# Reading an Interface Change by Change: A Nanobody against a PqqD Family Protein

The target is a PqqD family protein, shown here as a sequence that may be one domain of it. Proteins of this family are best known for handling a precursor peptide in the making of the cofactor PQQ.

Target sequence: MSKVVDITDKLNFEESPKLVIRGELYTVNDSAEAMLKMMAYFDDQPTAKTVVEVYEILFSEEDRNRINALKLNFQDLTTIIKAAMDLVRGADDDEESPS

The binder is a nanobody, a single antibody domain that usually meets its target through three loops, CDR1 to CDR3. Residues are numbered sequentially along each chain.

Starting design: QVQLQQSGGGLVQAGGSLRLSCAASGRTSSINAMGWFRQAPGKEREFVGGINFIFDVITYADSVRGRFTISRDDAKATVYLQMNSLKPEDTAVYYCATTGPNGVNLKDEDFNIWGQGTQVTVSS

In the starting model, CDR2 and CDR3 did most of the work. The binder's F55, in CDR2, sat among the target's F42, P46, T50, V51, V54 and M85, with I54 beside it on T78 and I81. From CDR3, V104 lay against the target's T47, V51 and F74, while N105 touched T47 and hydrogen-bonded to the backbone of A48. One oddity stood out: the binder's D56 sat near the target's D86, a like charge.

The structures are computed, and so are the outcomes: each verdict on binding is a prediction drawn from a modelled rating of the interface, not a measurement. Each variant below was built on the best design so far and compared with it.

## G100→R

G100 sits in CDR3 and had no steady contact with the target. The change swapped the smallest residue for a long, positively charged one.

The binder with R100 should have bound the target about as avidly as the best design so far, which was kept. R100 made no steady contact either, so the interface was probably left much as it had been.

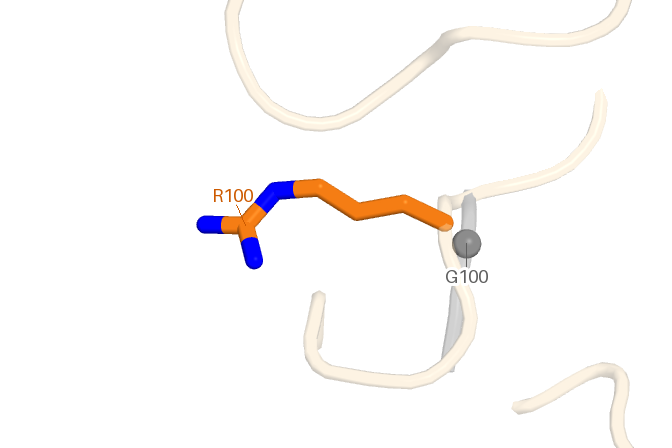
G100→R in close-up, with the old side chain gray and the new one orange; no target residue (these are blue throughout) is close enough to be drawn. Here and below, any dashes link polar atoms that lie close in one sampled model; the description keeps to bonds found in a majority of the models.

## V104→A

V104, also in CDR3, rested on the target's T47, V51 and F74. Alanine is nonpolar too, but smaller.

Following this change, the complex was predicted to be less stable, and V104 stayed. The model gave no trustworthy placement for the variant, so its new contacts cannot be read. The likely reason is lost bulk: alanine has less surface to offer V51 and F74.

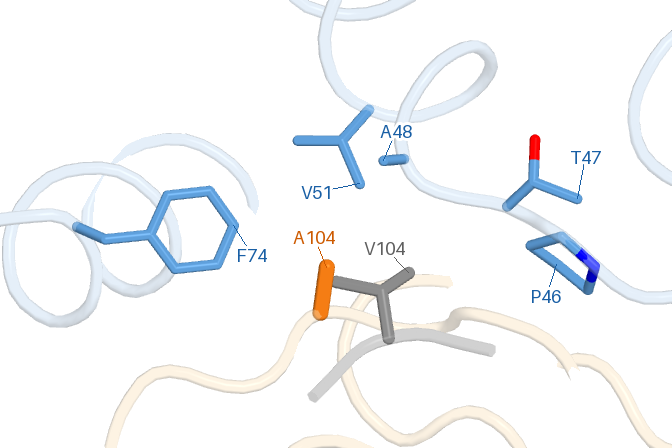
V104→A in close-up, with the target's P46, T47, A48, V51 and F74.

## I54→K with D56→N

Both changes fell in CDR2. I54 covered the target's T78 and I81; D56 sat near the like-charged D86. Lysine brought a positive charge to the first position, and asparagine removed the negative charge from the second.

With both in place, predicted binding fell, and neither was carried forward. The binder's placement was again uncertain. Lysine probably suited the isoleucine's nonpolar setting poorly, but the pair cannot show how much each change contributed.

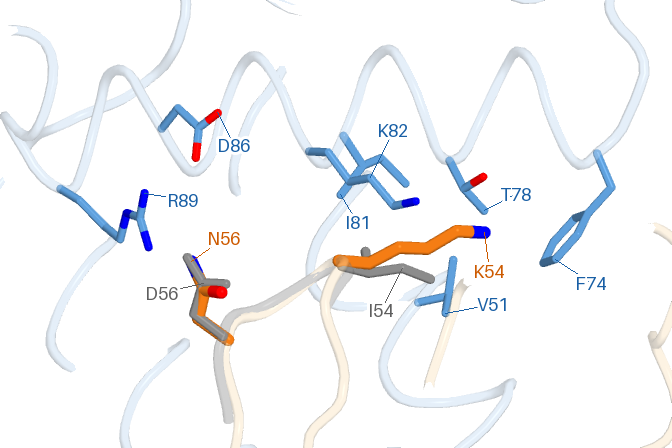
I54→K and D56→N, with the variant laid onto the earlier design's pose, near the target's V51, F74, T78, I81, K82, D86 and R89.

## F55→M with N102→M

F55 was the most deeply engaged CDR2 residue, touching the target's F42, P46, T50, V51, V54 and M85. N102, in CDR3, lay against F74. Both became methionine, which is flexible and nonpolar.

This variant's engagement with the target likely faded, so F55 and N102 were kept. No reliable pose emerged. Methionine is nonpolar like phenylalanine but lacks its flat aromatic ring, which may have cost contact at position 55; the share due to position 102 is unknown.

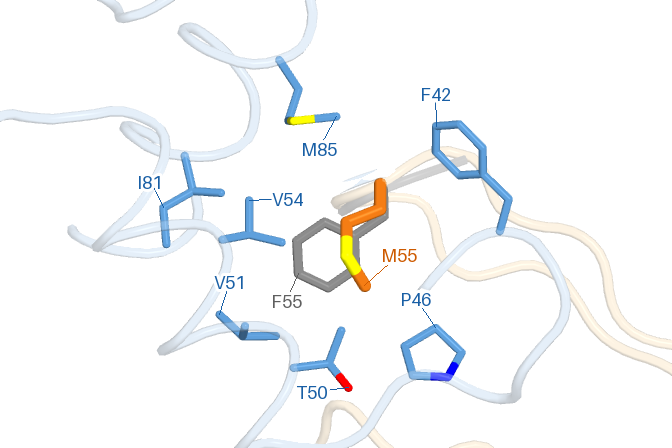
F55→M in close-up, with the target's F42, P46, T50, V51, V54, I81 and M85.

## R27→Y

R27 belongs to CDR1 and only grazed the target's Q75. Tyrosine replaced its charge with an aromatic ring.

The Y27 binder should have bound about as avidly as the best design so far, which stood unchanged. Y27 met Q75 just as lightly. With so slight a contact, the type of side chain probably mattered little.

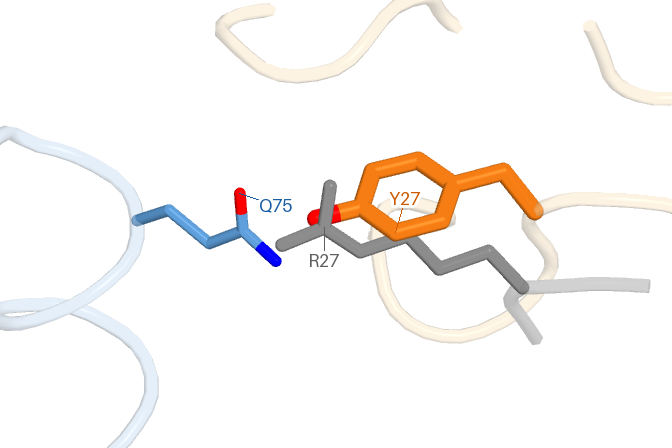
R27→Y in close-up, with the target's Q75.

## D56→N with L106→R

D56→N returned with a different partner. D56 still sat near the target's D86, while L106, in CDR3, lay against Q45. Arginine made that second position long and charged.

The complex was predicted to be less stable with these changes, and both were dropped. The variant's pose could not be trusted. Removing the like charge near D86 had again failed to bring a gain, though the new partner leaves the cause open: arginine also gave up leucine's nonpolar surface.

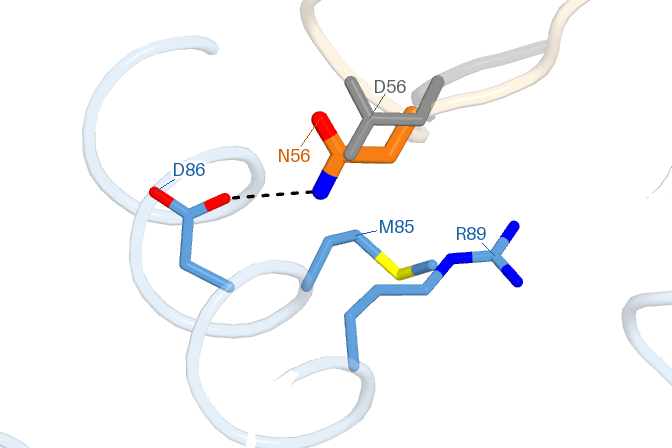
D56→N in close-up, with the target's M85, D86 and R89.

## N52→P with L106→D

N52, in CDR2, touched the target's P46, and L106 touched Q45. Proline is rigid and limits the shapes a loop can take; aspartate is short and negatively charged.

With both in place, binding was predicted to fall, and the best design so far remained. There was no dependable pose to compare. Either the stiffer loop or the charge in place of leucine could be to blame, and this variant cannot separate them.

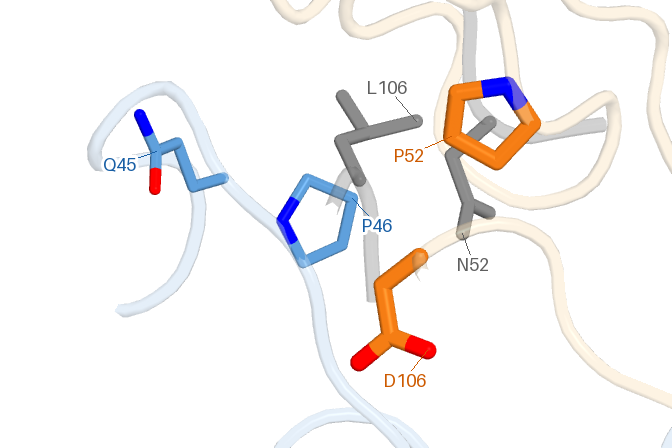
N52→P and L106→D in close-up, with the target's Q45 and P46.

## E109→I

E109 lies late in CDR3 and had no steady contact with the target. Isoleucine replaced its negative charge with a nonpolar side chain.

The variant's engagement with the target likely intensified, and I109 was carried forward. I109 itself still touched nothing steadily. Elsewhere, the binder's F47 now lay against the target's Q45, and V104 added P46. The benefit therefore looks indirect, though the contacts do not show how it arose.

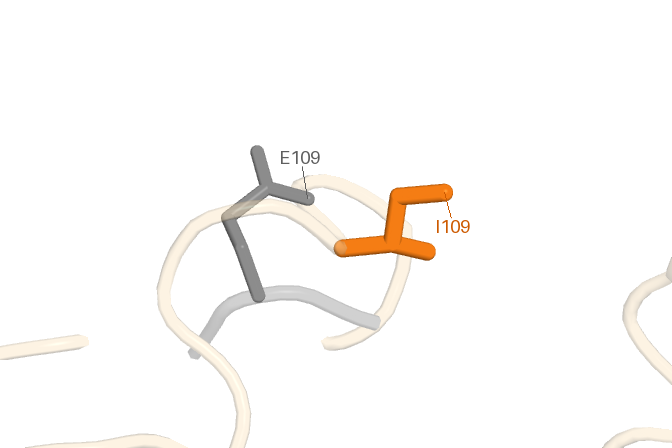
E109→I in close-up; no target residue is close enough to be drawn.

## D56→G

In the new best design, D56 formed salt bridges with the target's K82 and R89, though D86 remained nearby. Glycine removed the side chain altogether, this time with no second change.

The G56 binder should have bound less avidly than the best design so far, so D56 stayed. G56 only brushed R89, the pose shifted, and F47 lost its contact with Q45. The likely reason is the loss of a negative charge that had two positive partners.

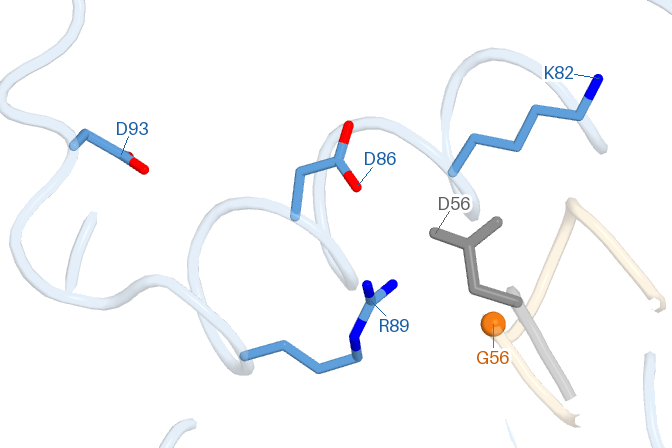
D56→G in close-up, with the target's K82, D86, R89 and D93.

## S29→V

S29, in CDR1, skimmed the target's Q75. Valine is nonpolar where serine is polar.

Following this change, the complex was predicted to be about equally stable, and S29 was retained. V29 touched Q75 no more firmly. Elsewhere, T59 gained contact with Q45 and K107 a salt bridge with D44, while D56 lost its bridge to K82. These gains and losses may have roughly cancelled.

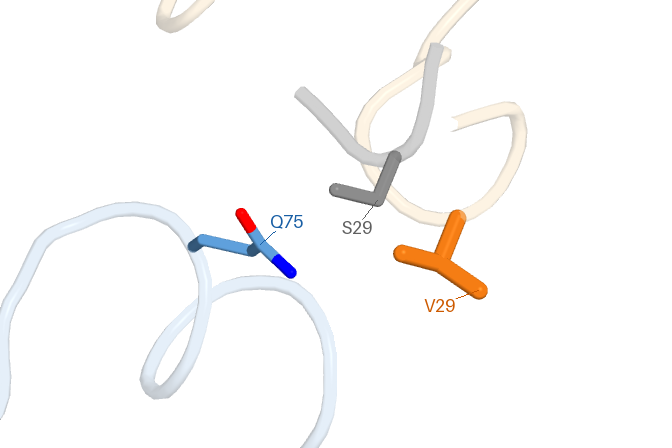
S29→V in close-up, with the target's Q75.

## L106→V

L106 still lay against the target's Q45. Valine kept the position nonpolar but made it smaller.

With V106 in place, binding was predicted to rise, and the change was carried forward. V106 itself met Q45 more lightly than leucine had. Meanwhile, V104 reached A48 and K107 formed a salt bridge with D44. The smaller side chain may have let neighboring CDR3 residues settle closer.

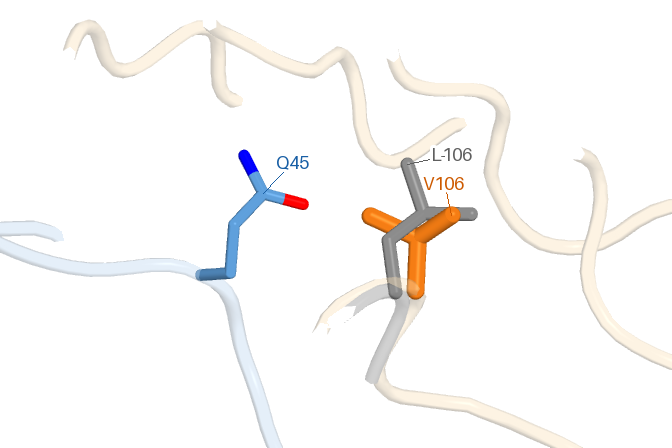
L106→V in close-up, with the target's Q45.

## G100→R, on the new background

The first change returned, now alongside I109 and V106. G100 still had no steady contact with the target.

This time the variant's engagement likely faded, and by a large margin, so G100 was kept. No credible pose was found. The same change had been nearly neutral in the starting design, so its effect seems to depend on the surrounding sequence; the contacts do not say why.

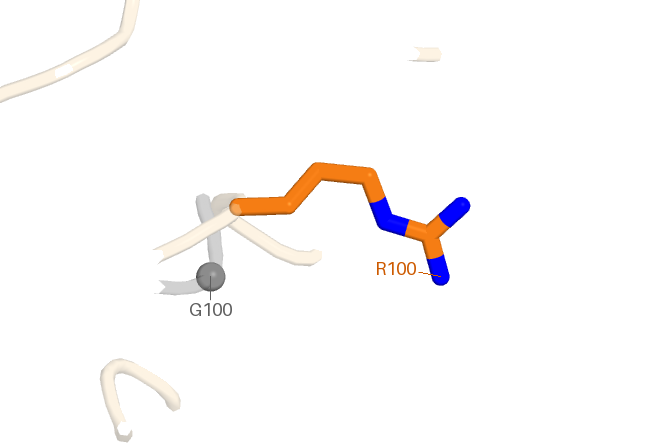
G100→R, with the variant laid onto the earlier design's pose; no target residue is close enough to be drawn.

## I51→H with N105→R

I51, in CDR2, lightly touched the target's Q45. N105, in CDR3, lay against P46 and T47. Histidine made the first position polar, and arginine made the second larger and charged.

This binder should have bound far less avidly than the best design so far, and neither change was kept. Its pose was unreliable. Arginine's bulk may have fitted poorly where asparagine had sat, but histidine could equally have contributed.

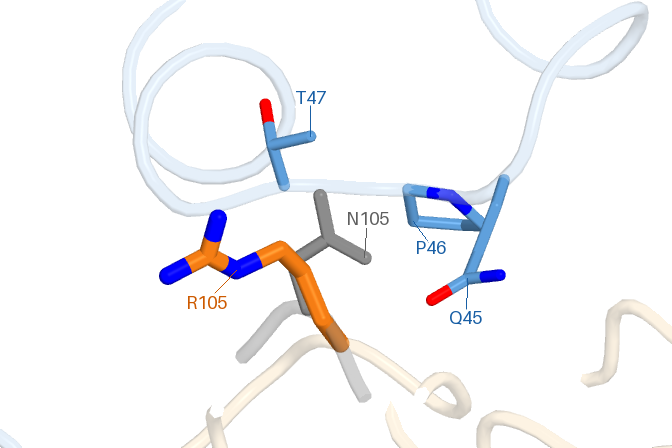
N105→R in close-up, with the target's Q45, P46 and T47.

## G100→R with F111→D

Arginine was tried at position 100 once more, now paired with a change at F111, near the end of CDR3. Neither original residue had a steady contact with the target. Aspartate replaced a large aromatic ring with a small negative charge.

Following the pair, the complex was predicted to be more stable, and both changes were carried forward. Neither new residue touched the target steadily. Since R100 alone had done badly on this same background, D111 appears to have made it tolerable, perhaps because their opposite charges offset each other. F111→D was never tested alone.

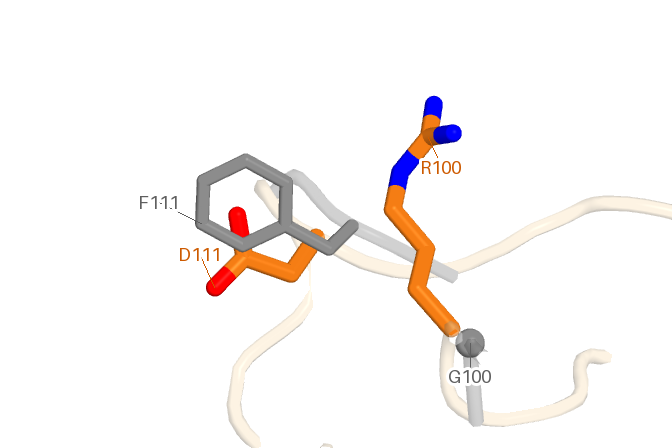
G100→R and F111→D in close-up; no target residue is close enough to be drawn.

## S29→T

S29 still brushed the target's Q75. Threonine keeps serine's hydroxyl group and adds a little bulk.

With T29 in place, predicted binding stayed about level, and S29 remained. The contact with Q75 was as faint as before, which fits the earlier valine result: this position seems to lie at the edge of the interface.

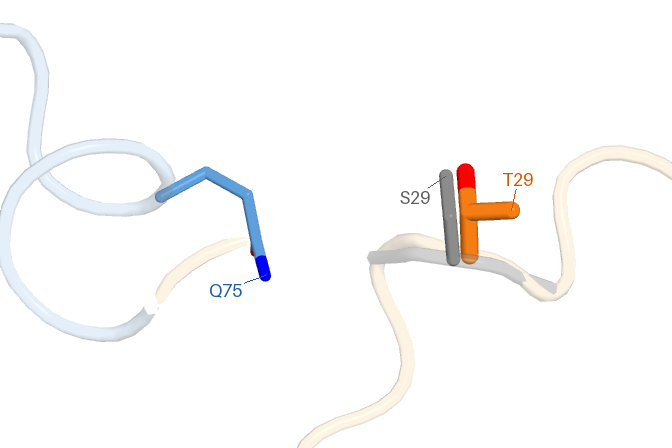
S29→T in close-up, with the target's Q75.

## I54→V with N102→Y

I54 covered the target's T78 and I81, and N102 lay against F74. Valine trimmed the first side chain slightly; tyrosine made the second large and aromatic.

The variant's engagement likely faded severely, and both changes were dropped. V54 kept its contacts with T78 and I81, whereas Y102 only skimmed F74. That hints at trouble from tyrosine's size, but the pair does not prove it.

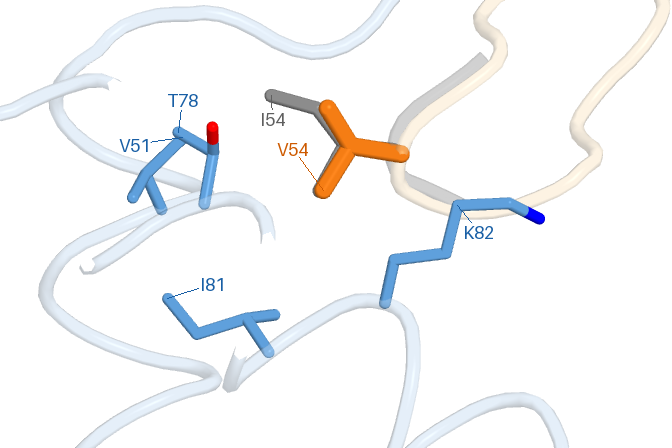
I54→V in close-up, with the target's V51, T78, I81 and K82.

## The best design overall

The best design overall carried G100→R, L106→V, E109→I and F111→D, and its predicted binding was far better than that of the start.

Final design: QVQLQQSGGGLVQAGGSLRLSCAASGRTSSINAMGWFRQAPGKEREFVGGINFIFDVITYADSVRGRFTISRDDAKATVYLQMNSLKPEDTAVYYCATTRPNGVNVKDIDDNIWGQGTQVTVSS

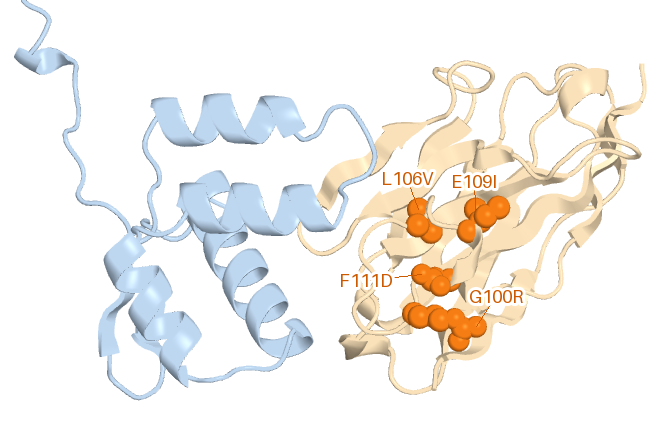
The whole final complex, with the target pale blue, the binder pale orange, and the side chains that differ from the start shown as orange spheres.

## What this target wants from a binder

The predictions favor a nonpolar core. F55 fills the pocket lined by the target's F42, P46, V51, V54 and M85, and I54 covers T78 and I81. V104 spans P46 to F74 and needs its bulk, since alanine alone weakened the prediction. Methionine at 55 and lysine at 54 also appeared in weaker variants, but always with a partner.

Around that core, charge matters. A negative residue at 56 suits the target's K82 and R89 despite nearby D86: glycine alone did worse, and both pairs containing asparagine fell short. K107 pairs with the target's D44, though it was never varied.

At 106, a modest nonpolar side chain is favored; arginine and aspartate each appeared in a losing pair. Asparagine looks the safer choice at 102 and 105, with the same doubt about partners. Positions 27 and 29 offer little leverage.

Finally, residues that never touch the target can still count. Positions 100, 109 and 111 all did, and R100 is best avoided here without D111.